# Antibody Fv variants against a DUF6922 domain-containing protein

The target was a DUF6922 domain-containing protein from the Patescibacteria group.

Target sequence: MQQKKIPQKLQSVLWSSGVRKLNSERDKNYIIHQILSYGGLDEILWLFEKYGASQIIKTFTTTAFKDYRKARFYFVKNILLNLEDRDMSELLYVKNIPRDIRP

Starting Fv, numbered sequentially along each chain: VH: EVQLVQSGAEVKKPGASVKVSCKASGYTFTMSWMHWVRQAPGQGLEWIGYIDPKDGFTTYARKFQGRVTMTADTSTSTVYMELSSLRSEDTAVYYCARARLSLPDILDYWGQGTLVTVSS VL: DVQVTQSPSSLSASVGDRVTITCRSSQSVYKITNPKFLSWYLHKPGKAPQLLIYKASTRASGVPDRFSGSGSGTDFTLTISSLQPEDFATYYCQQQRDGRITFGQGTKVEIK

Modelled complex:
Amino acid sequence: MQQKKIPQKLQSVLWSSGVRKLNSERDKNYIIHQILSYGGLDEILWLFEKYGASQIIKTFTTTAFKDYRKARFYFVKNILLNLEDRDMSELLYVKNIPRDIRP
Amino acid sequence: EVQLVQSGAEVKKPGASVKVSCKASGYTFTMSWMHWVRQAPGQGLEWIGYIDPKDGFTTYARKFQGRVTMTADTSTSTVYMELSSLRSEDTAVYYCARARLSLPDILDYWGQGTLVTVSS
Amino acid sequence: DVQVTQSPSSLSASVGDRVTITCRSSQSVYKITNPKFLSWYLHKPGKAPQLLIYKASTRASGVPDRFSGSGSGTDFTLTISSLQPEDFATYYCQQQRDGRITFGQGTKVEIK
């Protein structure tokens, strides 16, 4: 019944679906992880205003999303979310960095 | 209409446990989080923790870590808070309070409160 | 260690008075991750607490215009522009940080 409109400016970060097709409740795990992984300051501010820290921490810790670069994962975990003491497997979050396999 | 109806008053001895229930109605139970807050006589409000009823995810205040357990039963739309190793300082009115997923730390509807008395 | 202190602890006032309650955090509640997460609640003996203001200044549904919130950083204010008989209660501020909640100690507003 109630579907909050996601700002069109987020389309550059939420590239897997048109923003108008996204629902902030149904698609929250995608939206949270995508912005945590790729968003700039403005997108991160919007994310925390929209969902609050508790929901973001829950999504980050309980629904792993293997699309983070290593440095970004640790920034989000330890600096942004203050989860330094939480035992979390980077293998569930960090996308393997493609090796240059050129002959 | 949102309603949170809590179980009745309890009298317990030190060292015992108490389990307080909170039955929710008037909204989709799994679309909101449930917090527990208490107030001891002559004291202010004290946050205990929350549970997401959808999957049982919990966060507890550090003071209560190790003594509190929160659970949810989606078939009855009921949340439970169990506090163990009771002390006289745990005498308080215990409230459940709802927070929407979009505002998970903002407590918009509260239960009527459950008095738990711990006396020797 | 973040502590939240309300001022005053109690006050006496008459119907029609303007009442101001202050909430101060030992650290800023405004952060990139938790901007303006301060709420106000009203609590009467024998009744459940009631949400008044959230995100520093947004009134909850059904809350009269005479209630307003303001502030940022470490200092926040709840104002009741013209006190009514039903407003005699204890008021609590609440901050959120890193997914955890802390309440202020409360401000009791009593009839003069």

All structures and effects described here were computed rather than measured, and may not reflect real binding.

## 1. Heavy-chain 102 and light-chain 99

As a result of S to V at heavy-chain position 102 and G to F at light-chain position 99, much predicted affinity was lost. The serine had grazed target K50 and Y51, and the glycine target A53, S54 and I57. The variant could not be placed reliably on the target, so neither mutation could be singled out. The starting Fv remained the parent sequence.

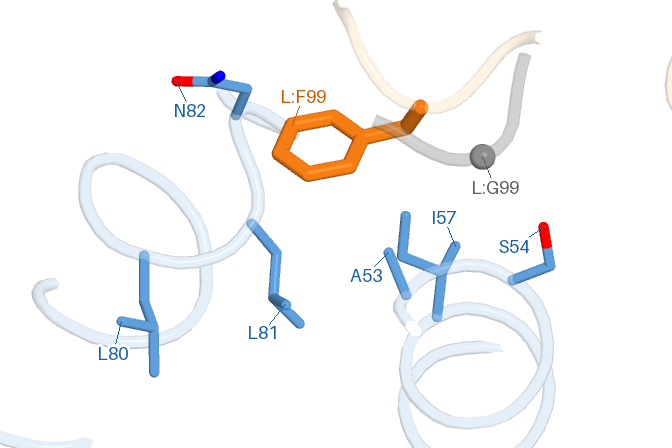
Light-chain G to F at position 99, overlaid on the parent pose near target A53, S54 and I57, with the old side chain gray, the new one orange and target residues blue. In every panel, a dashed line is a polar contact in that particular model; the description keeps to bonds found in a majority of the models.

## 2. Heavy-chain 33 and 57, light-chain 98

Three mutations were made: heavy-chain W to F at position 33 and F to V at position 57, and light-chain D to S at position 98. Predicted binding declined steeply. Heavy-chain W33 had rested against target S54, Q55 and K58, and heavy-chain F57 against target K58 and T62, while the aspartate hydrogen-bonded to target N82. No dependable complex emerged, perhaps because smaller side chains covered that surface poorly.

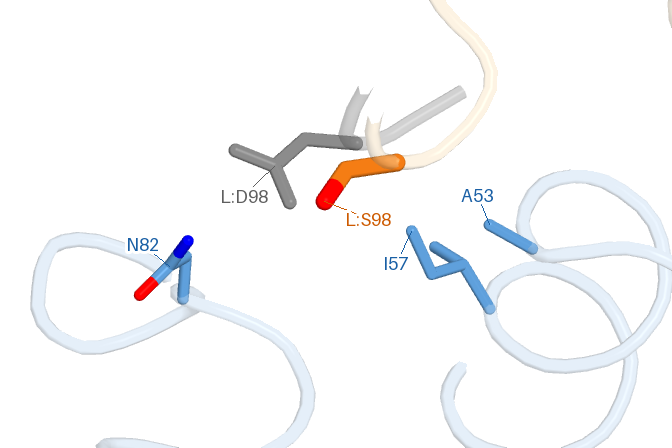
Light-chain D to S at position 98, overlaid on the parent pose near target A53, I57 and N82.

## 3. Light-chain 35

With P to I at light-chain position 35, predicted binding rose above that of the parent sequence. Proline had only brushed target E49, whereas isoleucine packed against target F48, a plausible hydrophobic match. Neighbours adjusted too: light-chain Y30 replaced light-chain T33 against target F48, and light-chain I32 moved from target L41 to F75. This variant became the parent sequence.

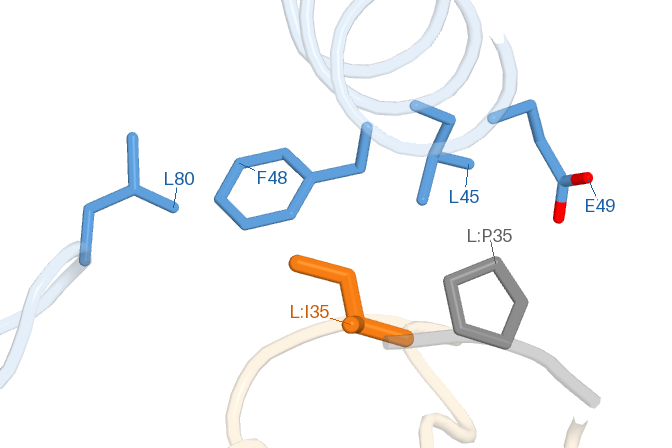
Light-chain P to I at position 35, with target L45, F48, E49 and L80.

## 4. Heavy-chain 33 and light-chain 28

Incorporating W to Q at heavy-chain position 33 and S to L at light-chain position 28 greatly reduced predicted affinity. Glutamine hydrogen-bonded to target S54 but lacked the ring's packing across target S54, Q55 and K58, and the Fv shifted. Light-chain position 28 made no lasting contact in either form, leaving the lost tryptophan as the likelier cause.

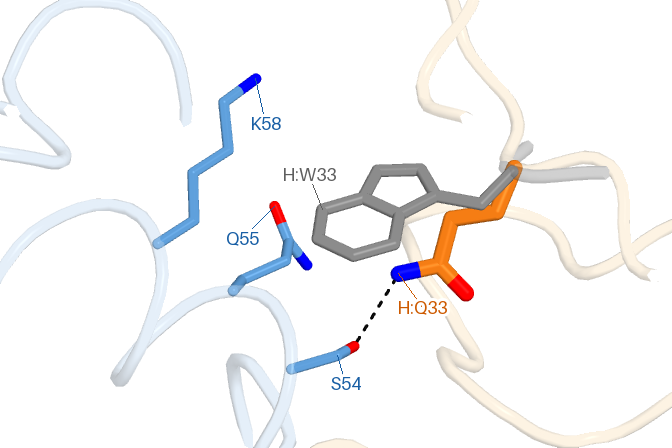
Heavy-chain W to Q at position 33, with target S54, Q55 and K58.

## 5. Heavy-chain 104 and light-chain 98

Given P to S at heavy-chain position 104 and D to G at light-chain position 98, the variant was expected to bind about as well as the parent sequence. Proline's packing against target S54 and Q55 gave way to hydrogen bonds to their backbone, while glycine gave up the packing against target N82. Gains and losses may have cancelled. Neither mutation was kept.

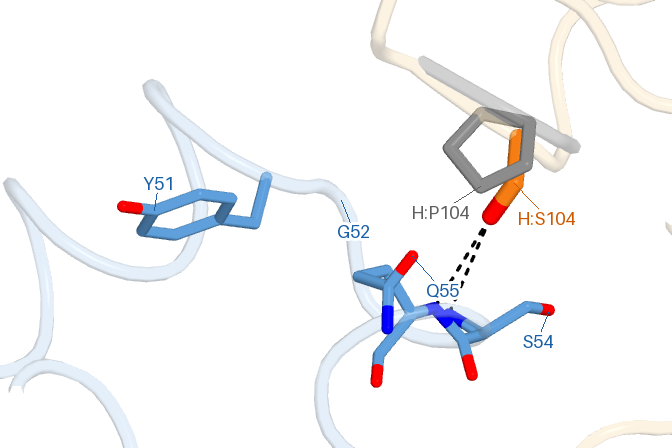
Heavy-chain P to S at position 104, with target G52, S54 and Q55.

## 6. Light-chain 98

As a result of D to S at light-chain position 98, predicted affinity fell. Aspartate had packed against target N82, and serine instead hydrogen-bonded to its backbone. Light-chain T33 also left target L41, but that had happened in variant 5 without a net penalty, so the contacts did not clearly explain the decline.

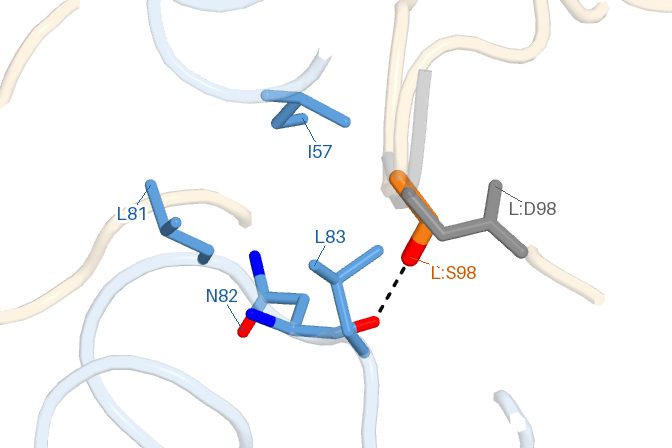
Light-chain D to S at position 98, with target L81, N82 and L83.

## 7. Heavy-chain 54 and light-chain 29

The Fv received K to S at heavy-chain position 54 and V to S at light-chain position 29. The computed outcome was weaker binding. The lysine's salt bridge to target E25 disappeared, while light-chain S29 gained a backbone hydrogen bond with target N82. Losing the charge pair may have outweighed this and other new contacts.

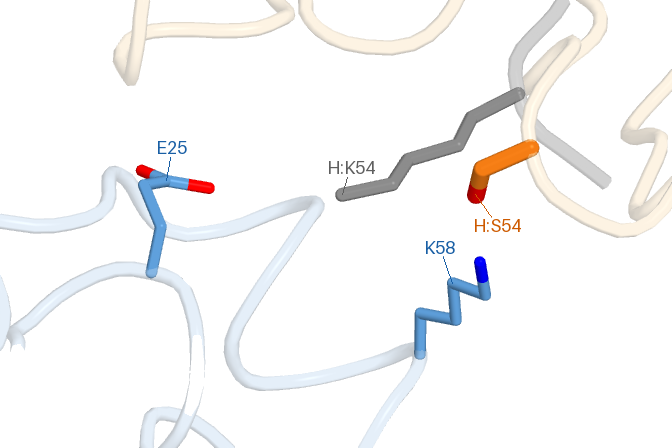
Heavy-chain K to S at position 54, with target E25 and K58.

## 8. Heavy-chain 57 and 102, light-chain 97

With heavy-chain F to Y at position 57 and S to A at position 102, plus light-chain R to E at position 97, predicted binding dropped far below that of the parent sequence. The phenylalanine had lain against target K58 and T62, and the arginine against target N82. The added hydroxyl or the charge reversal might have disturbed these sites, but no trustworthy pose was available to tell.

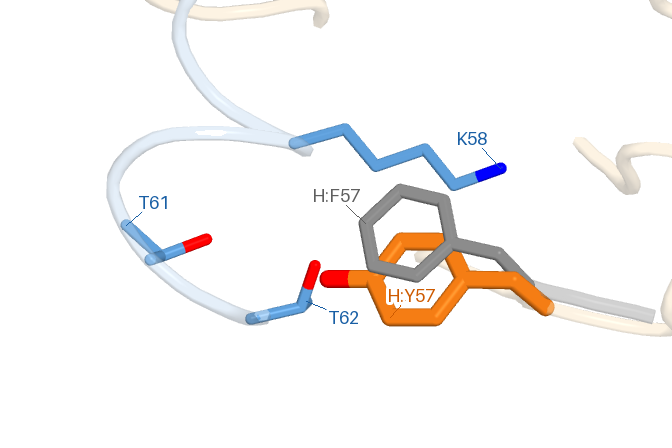
Heavy-chain F to Y at position 57, overlaid on the parent pose near target K58, T61 and T62.

## 9. Heavy-chain 55 and light-chain 35

Incorporating D to L at heavy-chain position 55 and I to V at light-chain position 35 sharply reduced predicted affinity. Leucine could not reproduce the aspartate's salt bridge to target K58, and valine offered less surface to target F48. Either loss could have mattered, and the variant's placement was too uncertain to inspect.

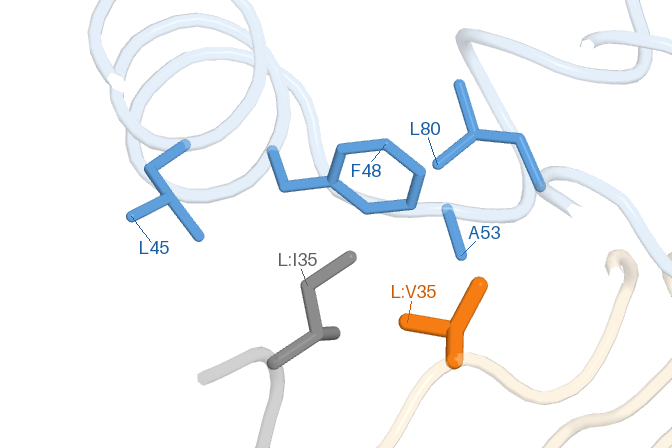
Light-chain I to V at position 35, overlaid on the parent pose near target L45, F48 and L80.

## 10. Heavy-chain 50 and 103

Given heavy-chain Y to H at position 50 and L to I at position 103, the variant was expected to surpass the parent sequence in binding. Histidine touched target S54 more lightly than tyrosine had, and isoleucine only skimmed target E49 through G52. Light-chain V29 gained packing against target I79, but other residues in its loop lost contacts, leaving no obvious explanation. Both mutations were carried forward.

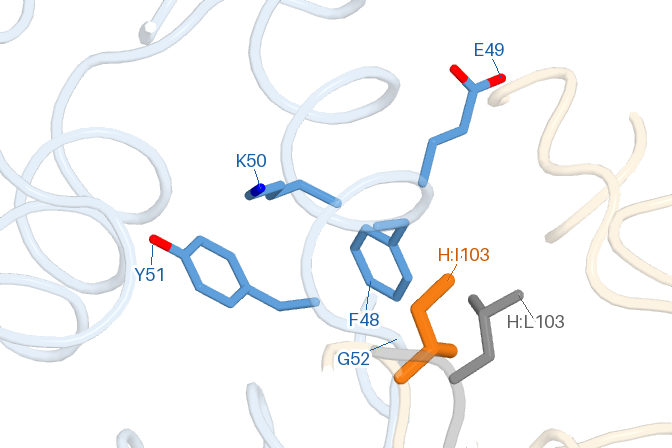
Heavy-chain L to I at position 103, with target F48 through G52.

## 11. Heavy-chain 31, 33 and 104

As a result of heavy-chain M to I at position 31, W to S at position 33 and P to T at position 104, predicted affinity fell steeply. The methionine had packed against target E25, while the tryptophan and proline both covered target S54 and Q55. No reliable pose remained. The loss echoed the earlier tryptophan replacements, though all three mutations could have contributed.

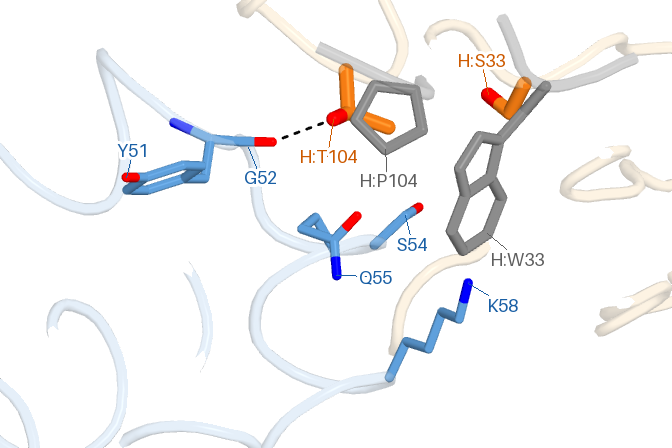
Heavy-chain P to T at position 104 and W to S at position 33, with target S54, Q55 and K58.

## 12. Heavy-chain 57 and 102

Two heavy-chain mutations were made: F to N at position 57 and S to Y at position 102. The predicted outcome was a large decline in binding, with no convincing placement on the target. A small polar asparagine probably could not replace the ring against target K58 and T62, although the tyrosine's share remained unknown.

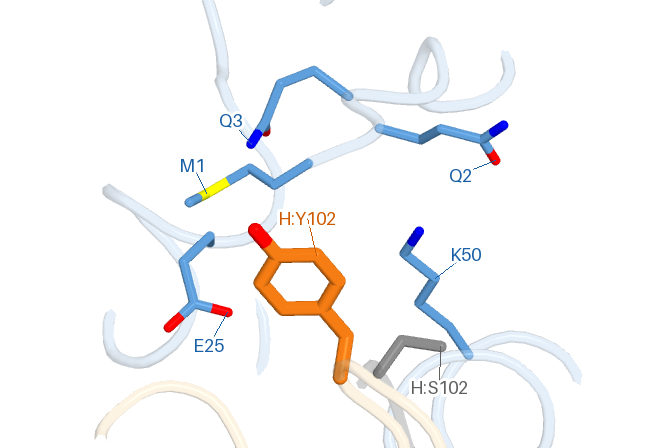
Heavy-chain S to Y at position 102, overlaid on the parent pose near target Q2, Q3 and K50.

## 13. Heavy-chain 102 and 103, light-chain 30

With heavy-chain S to W at position 102 and I to Y at position 103, plus light-chain Y to S at position 30, modelled binding went down. Tryptophan reached target Q2 and Q3, but the other new residues made little or no contact. Heavy-chain P104 left target Q55, and heavy-chain D105 lost its bond to the backbone of target S54, suggesting that central contacts had been traded for peripheral ones.

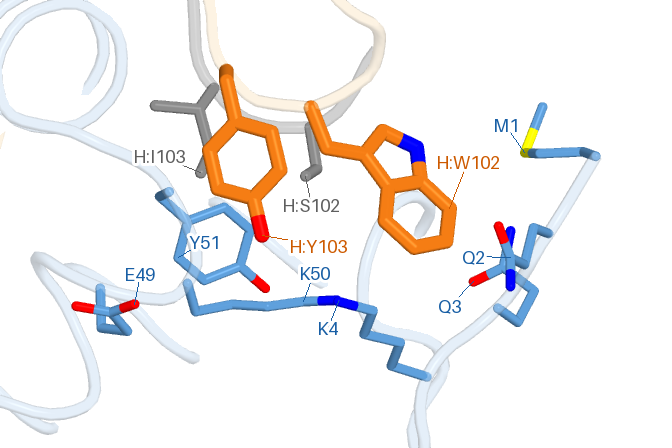
Heavy-chain S to W at position 102 and I to Y at position 103, with target Q2, Q3, K4 and E49.

## 14. Heavy-chain 33 and 104, light-chain 55

Incorporating heavy-chain W to F at position 33 and P to F at position 104, with light-chain K to E at position 55, greatly reduced computed affinity. The Fv shifted, yet heavy-chain F33 kept the tryptophan's partners. Heavy-chain F104 lost the proline's packing against target S54 and Q55, and light-chain E55 lost the lysine's hold on target E49, plausibly through repulsion between like charges.

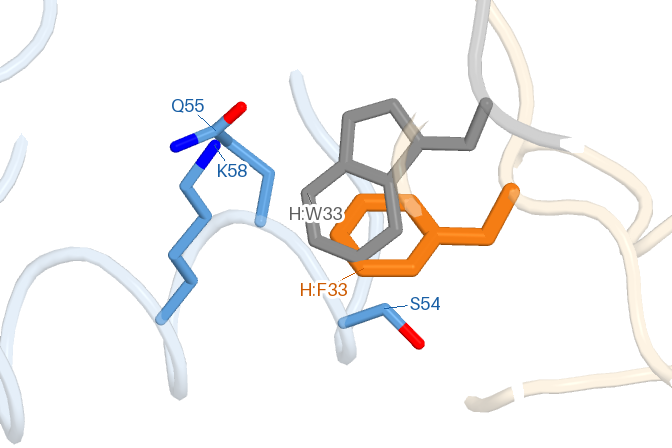
Heavy-chain W to F at position 33, with target S54, Q55 and K58.

## 15. Light-chain 37 and 98

Given light-chain F to T at position 37 and D to Q at position 98, the variant was expected to roughly equal the parent sequence in binding. Threonine lost the ring's packing against target F48, G52 and A53. Glutamine may have compensated by packing against target N82 and L83 and hydrogen-bonding to the backbone of the former. The parent sequence was retained.

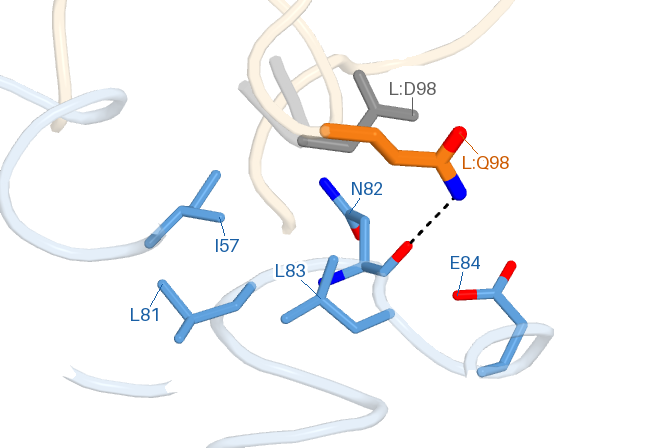
Light-chain D to Q at position 98, with target I57, N82 and L83.

## 16. Light-chain 33, 35 and 99

As a result of light-chain T to G at position 33, I to Y at position 35 and G to Q at position 99, predicted affinity was gained. The new glycine made no stable contact, but tyrosine lay against target L45 and E49. Glutamine hydrogen-bonded to the backbone of target S54 and packed against that residue and target I57.

The Fv shifted, bringing heavy-chain L101 onto target Q55 and heavy-chain I103 onto target F48, while heavy-chain P104 lost its packing. The longer side chains may have supported a better overall fit, though no mutation was isolated. All three entered the parent sequence.

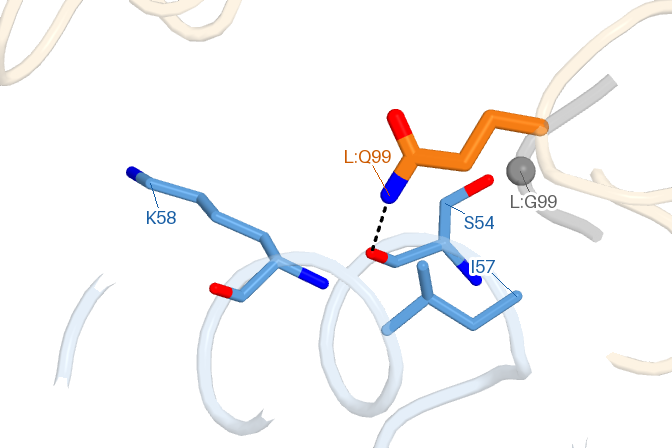
Light-chain G to Q at position 99, with target S54, I57 and K58.

## 17. Light-chain 35

One mutation was made: Y to K at light-chain position 35. Predicted binding declined sharply. Lysine lost the packing against target L45 and E49 and formed no salt bridge with that glutamate. Light-chain F37 also came away from target F48 and A53, suggesting that this patch needed a broad packing surface more than another positive charge.

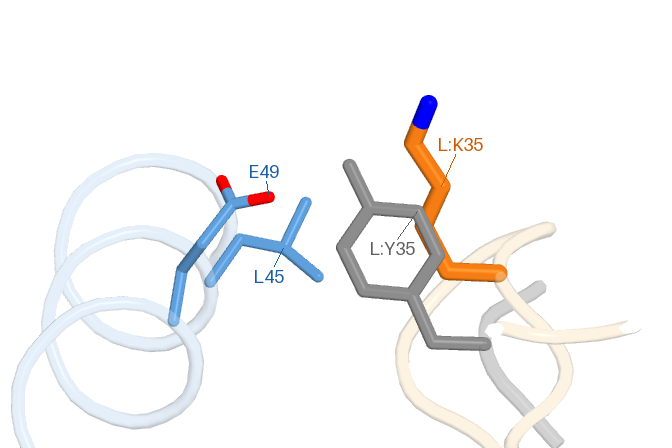
Light-chain Y to K at position 35, with target L45 and E49.

## 18. Heavy-chain 105 and light-chain 37

With D to T at heavy-chain position 105 and F to I at light-chain position 37, predicted binding fell far below that of the parent sequence, and no credible pose emerged. The aspartate had hydrogen-bonded to target S54, and the phenylalanine had covered target F48 and A53. Variant 15 had tolerated losing that ring, which pointed tentatively to the aspartate, although the pose had since shifted.

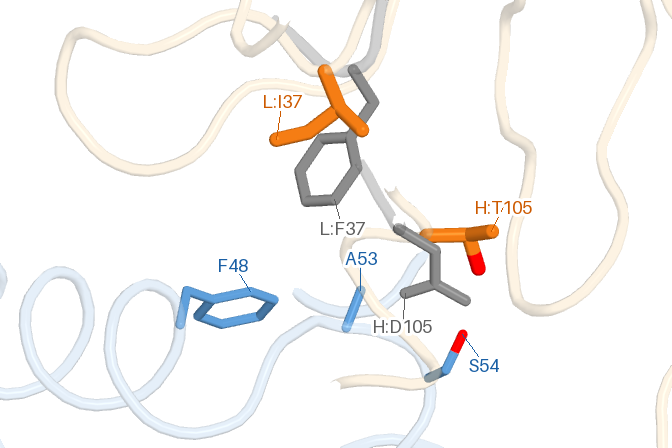
Light-chain F to I at position 37 and heavy-chain D to T at position 105, overlaid on the parent pose near target F48, A53 and S54.

## What the predictions favored

Variant 16, which included the mutations of variant 10, was the best overall. Its interface was confidently modelled, and its predicted binding was far better than that of the starting Fv.

Final sequence: VH: EVQLVQSGAEVKKPGASVKVSCKASGYTFTMSWMHWVRQAPGQGLEWIGHIDPKDGFTTYARKFQGRVTMTADTSTSTVYMELSSLRSEDTAVYYCARARLSIPDILDYWGQGTLVTVSS VL: DVQVTQSPSSLSASVGDRVTITCRSSQSVYKIGNYKFLSWYLHKPGKAPQLLIYKASTRASGVPDRFSGSGSGTDFTLTISSLQPEDFATYYCQQQRDQRITFGQGTKVEIK

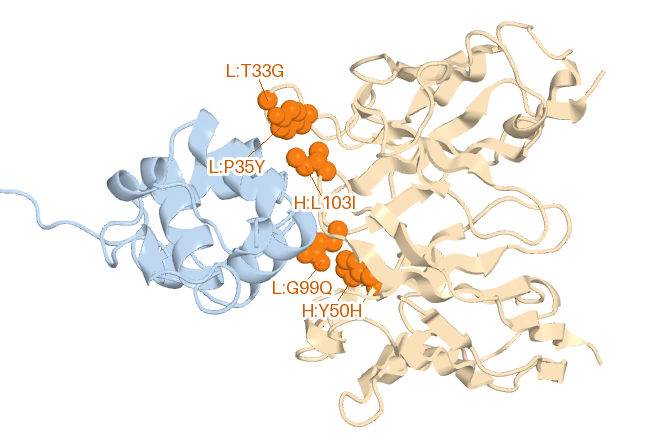
The final complex, with the target pale blue, the Fv pale orange and side chains that differ from the start as orange spheres.

On the heavy chain, the predictions favored surrounding target K58 with aromatic W33 and F57 and acidic D52 and D55, with heavy-chain K54 opposite target E25. At target S54 they favored hydrogen-bonding partners: heavy-chain D105 and light-chain Q96 and Q99.

Across target L45, F48 and E49, they favored a bulky hydrophobic or aromatic residue at light-chain position 35, the preference best supported by single mutations. Light-chain I32 and F37 and heavy-chain I103 added nonpolar packing there, and light-chain K55 supplied a positive partner for target E49.

The predictions argued against lysine at light-chain position 35 and serine at light-chain position 98. Less directly, since these came in combinations, they disfavored shrinking the heavy-chain aromatics or removing the charged partners of target E25, E49 and K58. A new hydrogen bond alone did not reliably make up for lost packing.